Biochemist: The target is the AbiEi antitoxin C-terminal domain-containing protein.

Target sequence: MDERHDVLLVGVNTDKHEAYALKRDKQIVRVAQGVYFRTGKDAEVLFELYGIRLAKFCFQSAALTHSTAWYRKPVDGRVFLGGDYPYKKSIAPYEGDFRIVQSMVHPKLTDDRMYELAKFEDPLGQFEMHCATPEMTLIHLMDATKKNVEKHLPEQEMDKIFEQLQLKYGSKASTLAALETIAQAAEKTNEFERLLKHFFSQRRRS

Starting binder sequence: SRERLRRLQAEDEEVVLKYAATFMQLRAAQRRAARDGGSGGQMAEIARLDRRRAALNARLLELGRQMVAVNAIIAEEERRQQ

Computed backbone of the complex, before any changes:
């Protein structure tokens, strides 16, 4: 079995001294603090494989949000999350068009109506990370921001989330009641109003 | 029982649309009151819309309970027919 790793994380599968030596010998390149990719590997392919693990490594307390929470993988070189930094933070590696984006702050990770602990797997093995529930994902997708087009979902994918929730709750009515309760607890009443307009306006009806 | 389910589903869809419209009316009234300082007439309109929203929400919950009950009856009938 080949134990050489294409992604090295200081304190996980390497240490500072080993990383320094490998970088000096040009066997790895620094992508972010404590994060290295093997020289000669396609950084965008590595991000597609490892991006969720990298997000967990770079952000101490975080939950996946928006499109990332639904797909549960990087999409078009992006991972979206809510985390503990008091400001918007983005980690963009030295090369390539990919980044990890904290687009919201202080997720209530202990509220299992909003966030659930999800299981992930990549070539380094299994791990867990908090991920917005389908309910909270729909609410997040109704924010007013136009930046980071990769954060959003096509209408067809939003319809799939709503249909999944209808099966979970048994009716449109019960789904709306759950979404309203969660949105109120998250202080996202404006997002709930947009959700209603999106799914239940006269335009959607016709 | 399937006819009853159809009637409940049709009412569910209609009540959901009324609920959504009322919620949006309530939010618009709240925004007007915040902008204009909250006159007595504006606060009365907000209270009326909120009562209507609560009544529609209660109706939605009742419809959900009724549909769960009807679906359980249908499932038992189909089980017995194997």
């Amino acid at each position: 079995m080949d134990e050489r790793h294409d992604v090295l994380l200081v304190g996980v599968n390497t240490d500072k001294h080993e990383a320094y030596a490998l970088k000096r010998d040009k066997q790895i390149v620094r992508v972010a603090q404590g994060v290295y990719f093997r020289t000669g590997k396609d950084a965008e392919v590595l991000f597609e494989l490892y991006g969720i693990r990298l997000a967990k490594f770079c952000f101490q307390s975080a939950a996946l949000t928006h499109s990332t929470a639904w797909y549960r993988k990087p999409v078009d070189g992006r991972v979206f999350l809510g985390g503990d930094y008091p400001y918007k933070k983005s980690i963009a590696p030295y090369e390539g068009d990919f980044r990890i984006v904290q687009s919201m702050v202080h997720p209530k990770l202990t509220d299992d109506r909003m966030y659930e602990l999800a299981k992930f797997e990549d070539p380094l093995g299994q791990f867990e990370m908090h991920c917005a529930t389908p309910e909270m994902t729909l609410i997040h997708l109704m924010d007013a921001t136009k930046k980071n087009v990769e954060k959003h979902l096509p209408e067809q994918e939003m319809d799939k989330i709503f249909e999944q929730l209808q099966l979970k709750y048994g009716s449109k009515a019960s789904t709306l009641a759950a979404l309203e309760t969660i949105a109120q607890a998250a202080e996202k009443t404006n997002e709930f109003e947009r959700l209603l307009k999106h799914f239940f306006s006269q335009r959607r009806r016709s | 029982s399937r006819e009853r389910l159809r009637r409940l589903q049709a009412e569910d869809e209609e009540v959901v649309l009324k609920y959504a419209a009322t919620f949006m009316q309530l939010r618009a009234a709240q925004r007007r009151a915040a902008r204009d300082g909250g006159s007595g007439g504006q606060m009365a309109e907000i209270a009326r819309l909120d009562r209507r929203r609560a009544a529609l929400n209660a109706r939605l919950l009742e419809l959900g309970r009724q549909m769960v009950a009807v679906n359980a009856i249908i499932a038992e009938e189909e089980r017995r027919q194997q």

Every structure and outcome here is computed, and none is measured.

Does binding rise after p.Val16Ser in the binder?

Structural biologist: No, predicted binding stays about flat. Val16, in the binder's first helix, rests against target Lys172, Ala173, Leu176 and Phe200. The smaller, polar serine keeps only Lys172 and Phe200, though a new hydrogen bond from binder Asn57 to target Glu180 may compensate. The starting design remains our reference.

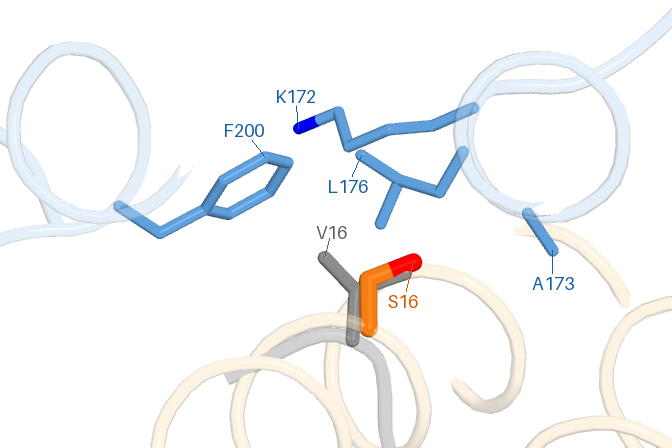
The p.Val16Ser site, with the old side chain gray, the new one orange, and target Lys172, Ala173, Leu176 and Phe200 blue. Here and below, any dashes link polar atoms that lie close in one sampled model; the description keeps to bonds found in a majority of the models.

Biochemist: Is the binder improved by p.Asp12Trp?

Structural biologist: It appears not; predicted binding worsens. First-helix Asp12 only grazes target Ser171, Lys172 and Ala173. The tryptophan candidate cannot be placed reliably, so crowding by its large ring is only a guess.

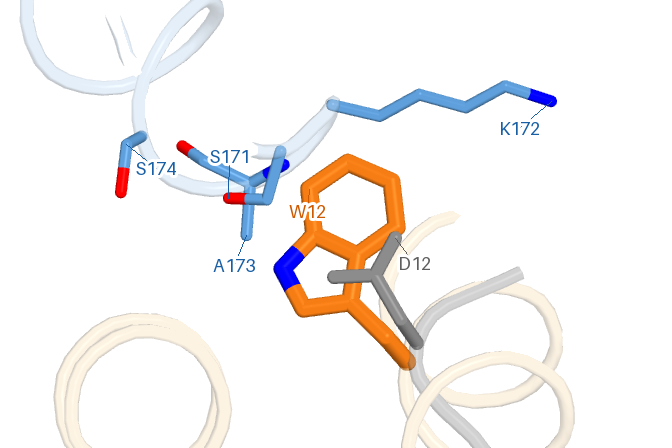
The p.Asp12Trp candidate laid onto the reference pose, beside target Ser171 through Ser174.

Biochemist: Any binding benefit from p.Leu17Gln, p.Asn57His and p.Asn71Arg together?

Structural biologist: Yes, a predicted benefit, and this candidate becomes the reference. In the first helix, Gln17 loosens leucine's contact with target Phe200. In the second, His57 hydrogen-bonds to target Glu180, which asparagine only brushes, and the long Arg71 reaches the backbone of target Gly170 from a previously unengaged position. The new hydrogen bonds may outweigh the lost packing, but this comparison cannot separate the changes.

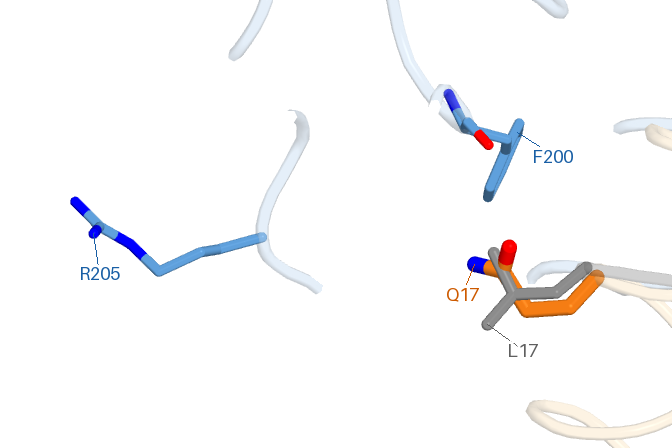
The p.Leu17Gln site with target Phe200 and Arg205.

Biochemist: Claim: p.Glu14Val makes a better binder than the reference. Agree or disagree?

Structural biologist: Disagree; it is predicted to bind worse. Neither residue at this first-helix position holds a contact with the target. Binder Asp12 loses its packing against target Ala173, but nothing at position 14 itself explains the decline.

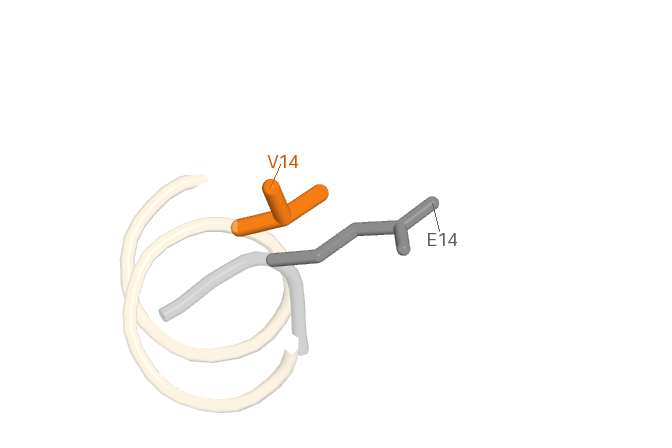
The p.Glu14Val site, with no target residue near enough to draw.

Biochemist: Does binding rise after p.Asp12Phe?

Structural biologist: No, it falls sharply in the prediction. The reference's Asp12 hydrogen-bonds to the backbone of target Ala173. Phenylalanine gives up that bond and lies against target Lys172, Ala173 and Phe200, while binder Val16 loses target Lys172, Ala173 and Leu176. Despite some gains elsewhere, the ring seems to compete with its neighbor for one surface.

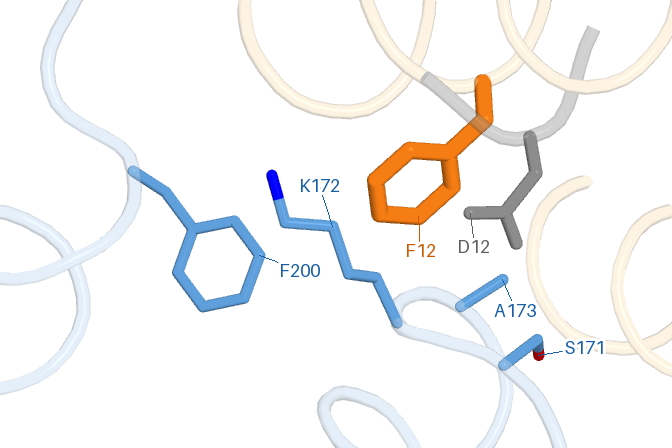
The p.Asp12Phe site with target Ser171, Lys172, Ala173 and Phe200.

Biochemist: Is the binder improved by p.Phe23Ile?

Structural biologist: It appears not; modelled binding is far worse. First-helix Phe23 nestles among target Thr189, Phe192, Glu193 and Leu196, and with isoleucine no dependable pose emerges. Both are hydrophobic, which suggests that this patch needs the ring's reach and flat shape.

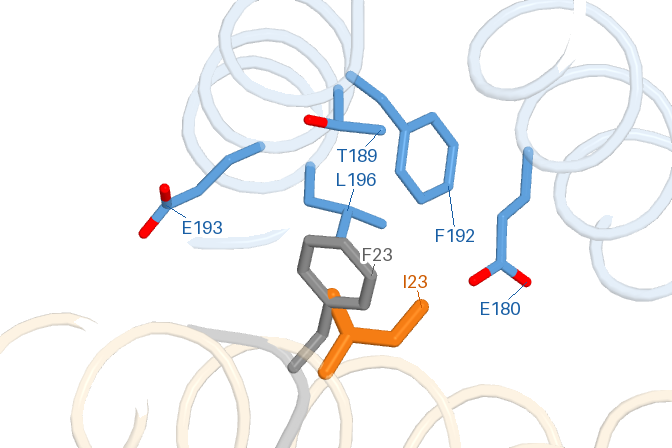
The p.Phe23Ile site with target Thr189, Phe192, Glu193 and Leu196.

Biochemist: Any benefit from p.His57Asn?

Structural biologist: None; it is a predicted liability. Restoring asparagine isolates one of the earlier combined changes and supports a contribution from histidine. Either residue hydrogen-bonds to target Glu180, so that bond does not explain the difference. Binder Asp12 also stops packing against target Ala173, perhaps reflecting a shift in how the binder sits.

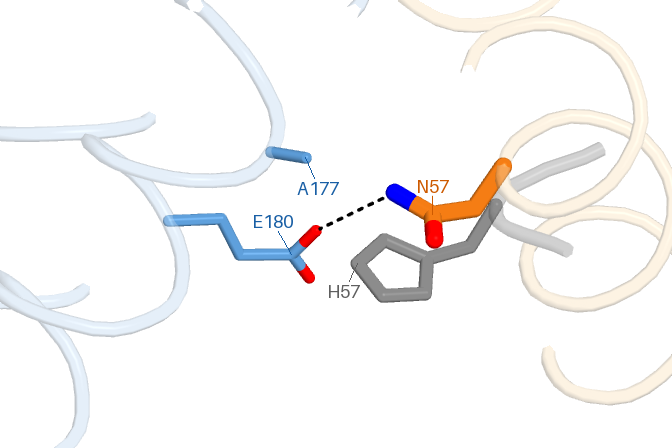
The p.His57Asn site with target Ala177 and Glu180.

Biochemist: Claim: p.Gly64Ser beats the reference. Agree or disagree?

Structural biologist: Disagree; computed binding is weaker. Second-helix Gly64 skims target Ser171 and Ser174, and serine adds a hydrogen bond to Ser174. Fitting a side chain into that gap may cost more than the bond repays.

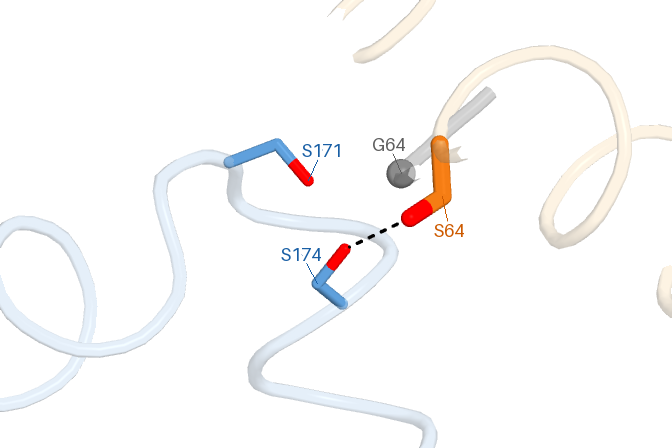
The p.Gly64Ser site with target Ser171 and Ser174.

Biochemist: Does binding rise after p.Arg27Ala?

Structural biologist: No, it is predicted to fall. First-helix Arg27 lies along target Thr189, hydrogen-bonds to Asn190 and forms a salt bridge with Glu193. Alanine, short and uncharged, keeps only a faint contact with Glu193. Losing that network probably accounts for the decline, along with a lost bond between binder His57 and target Glu180.

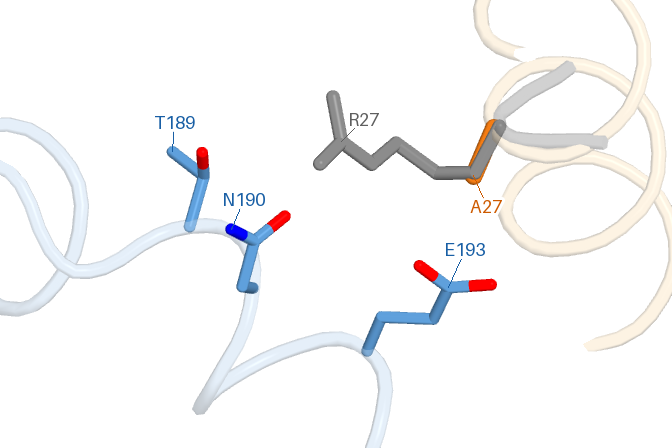
The p.Arg27Ala site with target Thr189, Asn190 and Glu193.

Biochemist: Is the binder improved by p.Gly64Gln?

Structural biologist: It appears not; predicted binding worsens greatly, and the pose becomes uncertain. Glutamine is larger than serine and fares worse, consistent with glycine allowing a close approach to target Ser171 and Ser174.

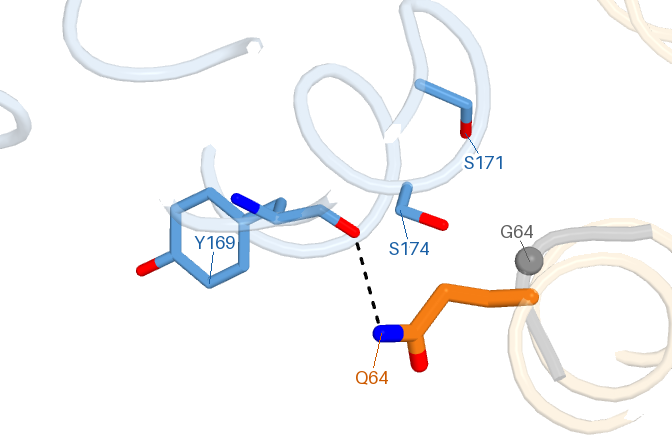
The p.Gly64Gln site with target Tyr169, Ser171 and Ser174.

Biochemist: Any benefit from p.Met67Gln?

Structural biologist: Yes, a predicted benefit, making this the new reference. Second-helix Met67 presses against target Ser171, whereas glutamine only brushes Gly170 and Ser171. A polar amide may suit this target loop better, although the contacts alone do not explain the gain.

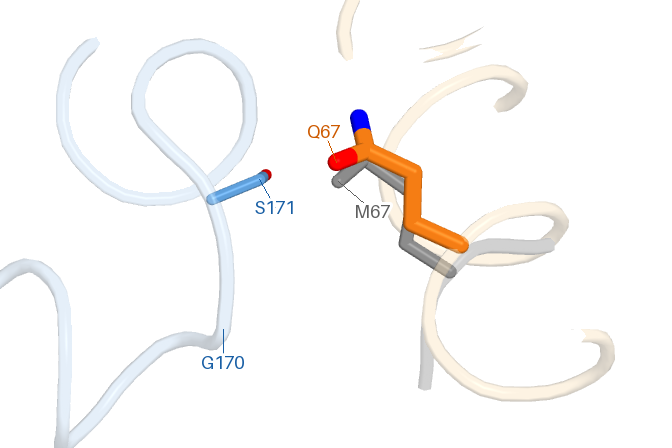
The p.Met67Gln site with target Gly170 and Ser171.

Biochemist: Claim: combining p.Val16Thr, p.Phe23Ala and p.Arg27Lys improves on the reference. Do you agree?

Structural biologist: I disagree; it is expected to bind far worse, and it has no reliable placement. Threonine brings a hydroxyl to the patch around target Leu176 and Phe200, alanine removes the ring beside Phe192, and lysine lacks arginine's branched head for bonding to Asn190 and Glu193. Any of these could contribute.

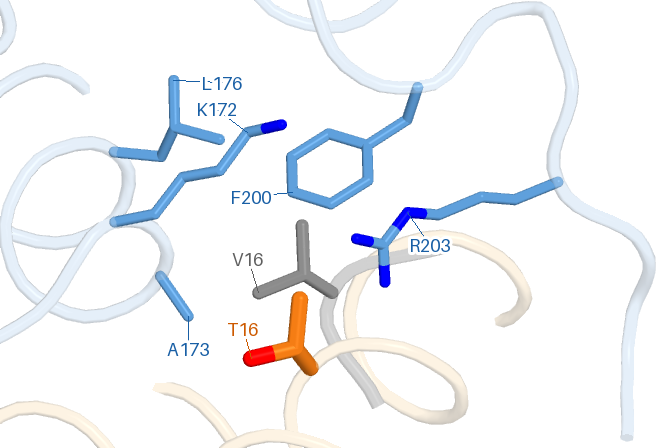
The p.Val16Thr site with target Lys172, Ala173, Leu176 and Phe200.

Biochemist: Does binding rise after p.Val16Tyr?

Structural biologist: Yes, predicted binding rises greatly, and this candidate becomes the reference. Like valine, tyrosine meets target Lys172, Ala173, Leu176 and Phe200, but its ring plausibly covers them more fully. If valine underfills the site, that could also explain why serine costs so little.

Other contacts shift too. Binder Asp12 leaves target Ala173 to hydrogen-bond with Ser171, and binder Glu13 loses its salt bridge to target Lys172. Binder Phe23 and Met24 gain packing against target Glu180 and Glu193, respectively.

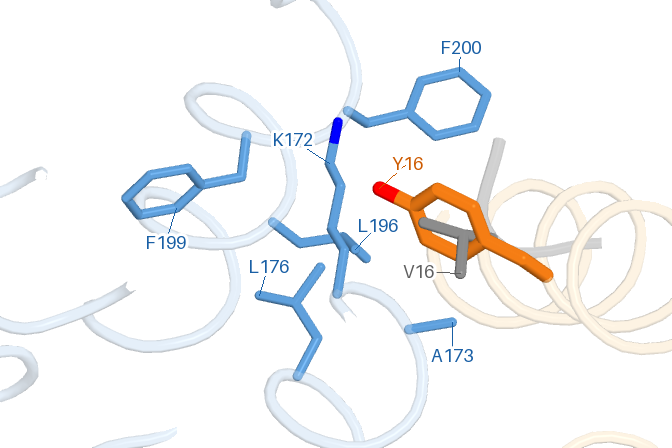
The p.Val16Tyr site with target Lys172, Ala173, Leu176, Leu196, Phe199 and Phe200.

Biochemist: Is the binder improved by p.His57Val, p.Gly64Phe and p.Arg71Asn together?

Structural biologist: It appears not; modelled binding is much weaker, with no trustworthy pose. In the reference, His57 hydrogen-bonds to target Thr181 and the Ala177 backbone, Gly64 uses its own backbone to bond with target Ser174, and Arg71 reaches target Gly170. Crowding at binder position 64 would fit the serine and glutamine results, but the other changes also remove bonding groups, so the cause stays unresolved.

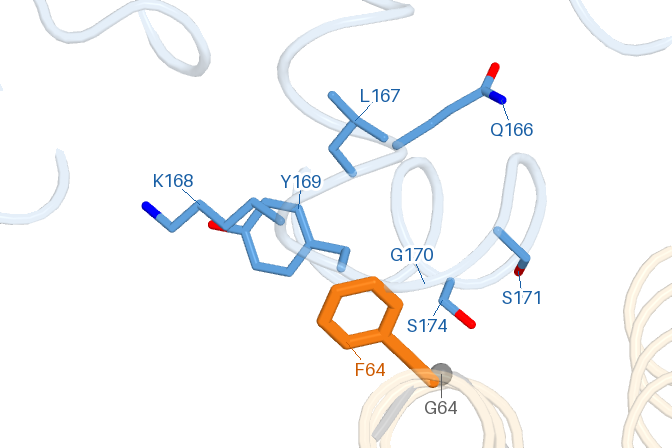
The p.Gly64Phe site laid onto the reference pose, beside target Tyr169, Gly170, Ser171 and Ser174.

Biochemist: Any benefit from p.Gln17Phe?

Structural biologist: No predicted benefit and no real harm, so the reference keeps Gln17. Glutamine now sits against target Phe200, and phenylalanine does the same without finding another partner.

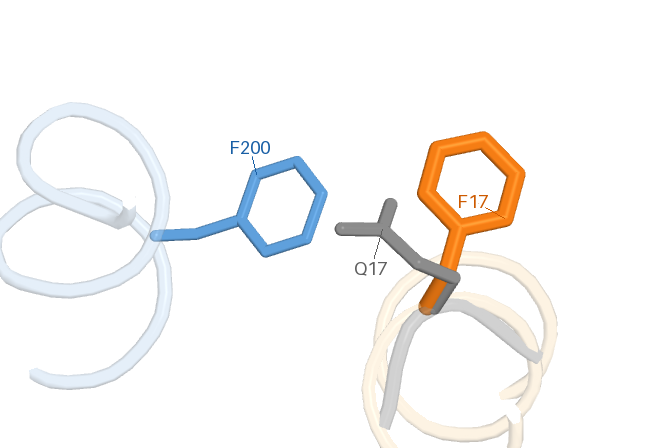
The p.Gln17Phe site with target Phe200.

Biochemist: Claim: the candidate with p.Arg27Glu, p.Leu60Arg and p.Arg65Gln beats the reference. Agree or disagree?

Structural biologist: Disagree; it is predicted to bind far worse, and its position is unresolved. Glutamate at binder position 27 could repel target Glu193, arginine's salt-bridge partner. In the second helix, Arg60 puts a long, charged chain where leucine fits against target Ala173 and Ala177, while Gln65 replaces a residue that hardly reaches target Tyr169. Their separate effects are unknown.

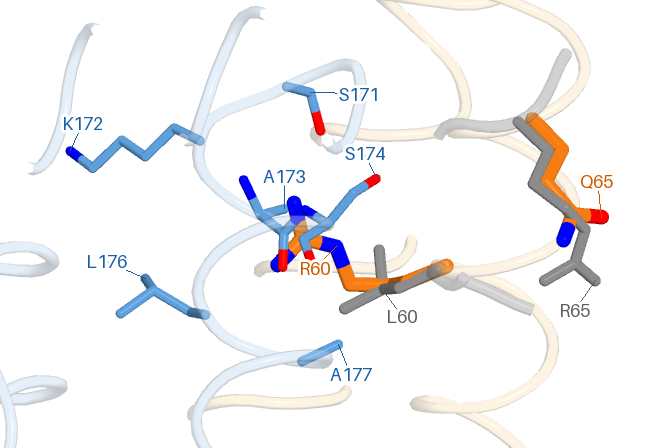
The p.Leu60Arg and p.Arg65Gln sites laid onto the reference pose, beside target Ala173, Ser174 and Ala177.

Biochemist: Does binding rise after p.Arg31Tyr?

Structural biologist: No, computed binding stays about level, and the reference stands. First-helix Arg31 forms a salt bridge with target Glu193, while tyrosine makes no lasting contact. That bridge seems dispensable, perhaps because binder Arg27 already pairs with the same glutamate.

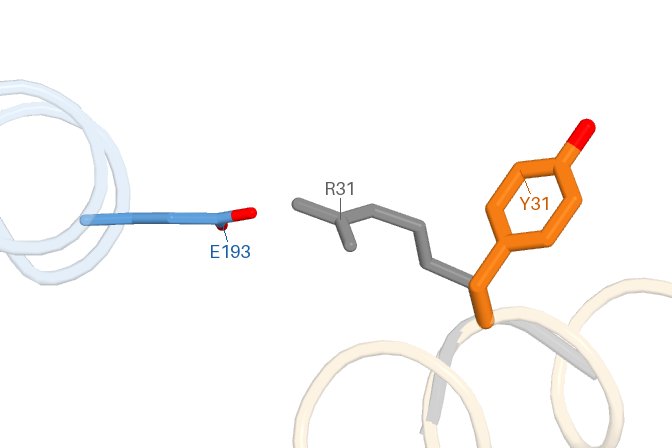
The p.Arg31Tyr site with target Glu193.

Biochemist: Which design is best overall?

Structural biologist: The one carrying p.Val16Tyr, p.Leu17Gln, p.Asn57His, p.Met67Gln and p.Asn71Arg. It is predicted to bind far better than the start, with a confidently modelled interface.

Its sequence: SRERLRRLQAEDEEVYQKYAATFMQLRAAQRRAARDGGSGGQMAEIARLDRRRAALHARLLELGRQQVAVRAIIAEEERRQQ

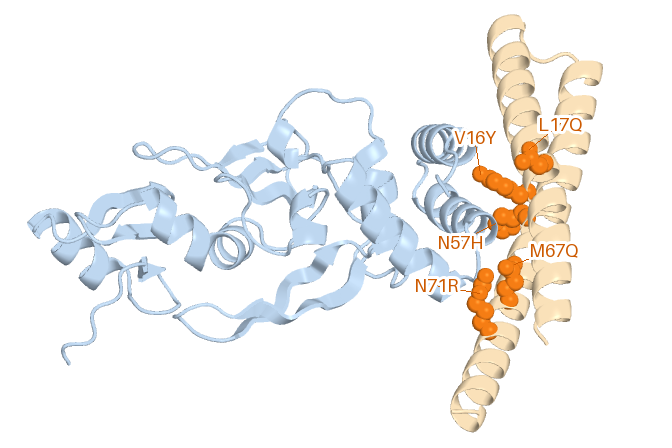
The whole final complex, with the target pale blue, the binder pale orange and the side chains that differ from the start as orange spheres.

Biochemist: What does this target want from a binder?

Structural biologist: On the binder's first helix, the predictions favor aromatic rings at positions 16 and 23: tyrosine against target Leu176 and Phe200, and phenylalanine against target Phe192 and Leu196. Beside them, they favor the long, positive Arg27 facing target Asn190 and Glu193.

On the second helix, they favor His57 near target Glu180 and Thr181, the tiny Gly64 against target Ser174, and polar Gln67 by the target loop. The final model also has binder Tyr19 and Arg53 bonding to target Glu180, binder Leu60 and Leu61 covering target Ala177, and binder Arg71 reaching target Gly170, though none of these is tested alone.

Binder positions 17 and 31 tolerate the aromatic replacements tried. The predictions disfavor bulky rings at 12, valine at 14, and removing the ring at 23 or the arginine at 27. They also disfavor a side chain at 64, even one that adds a hydrogen bond.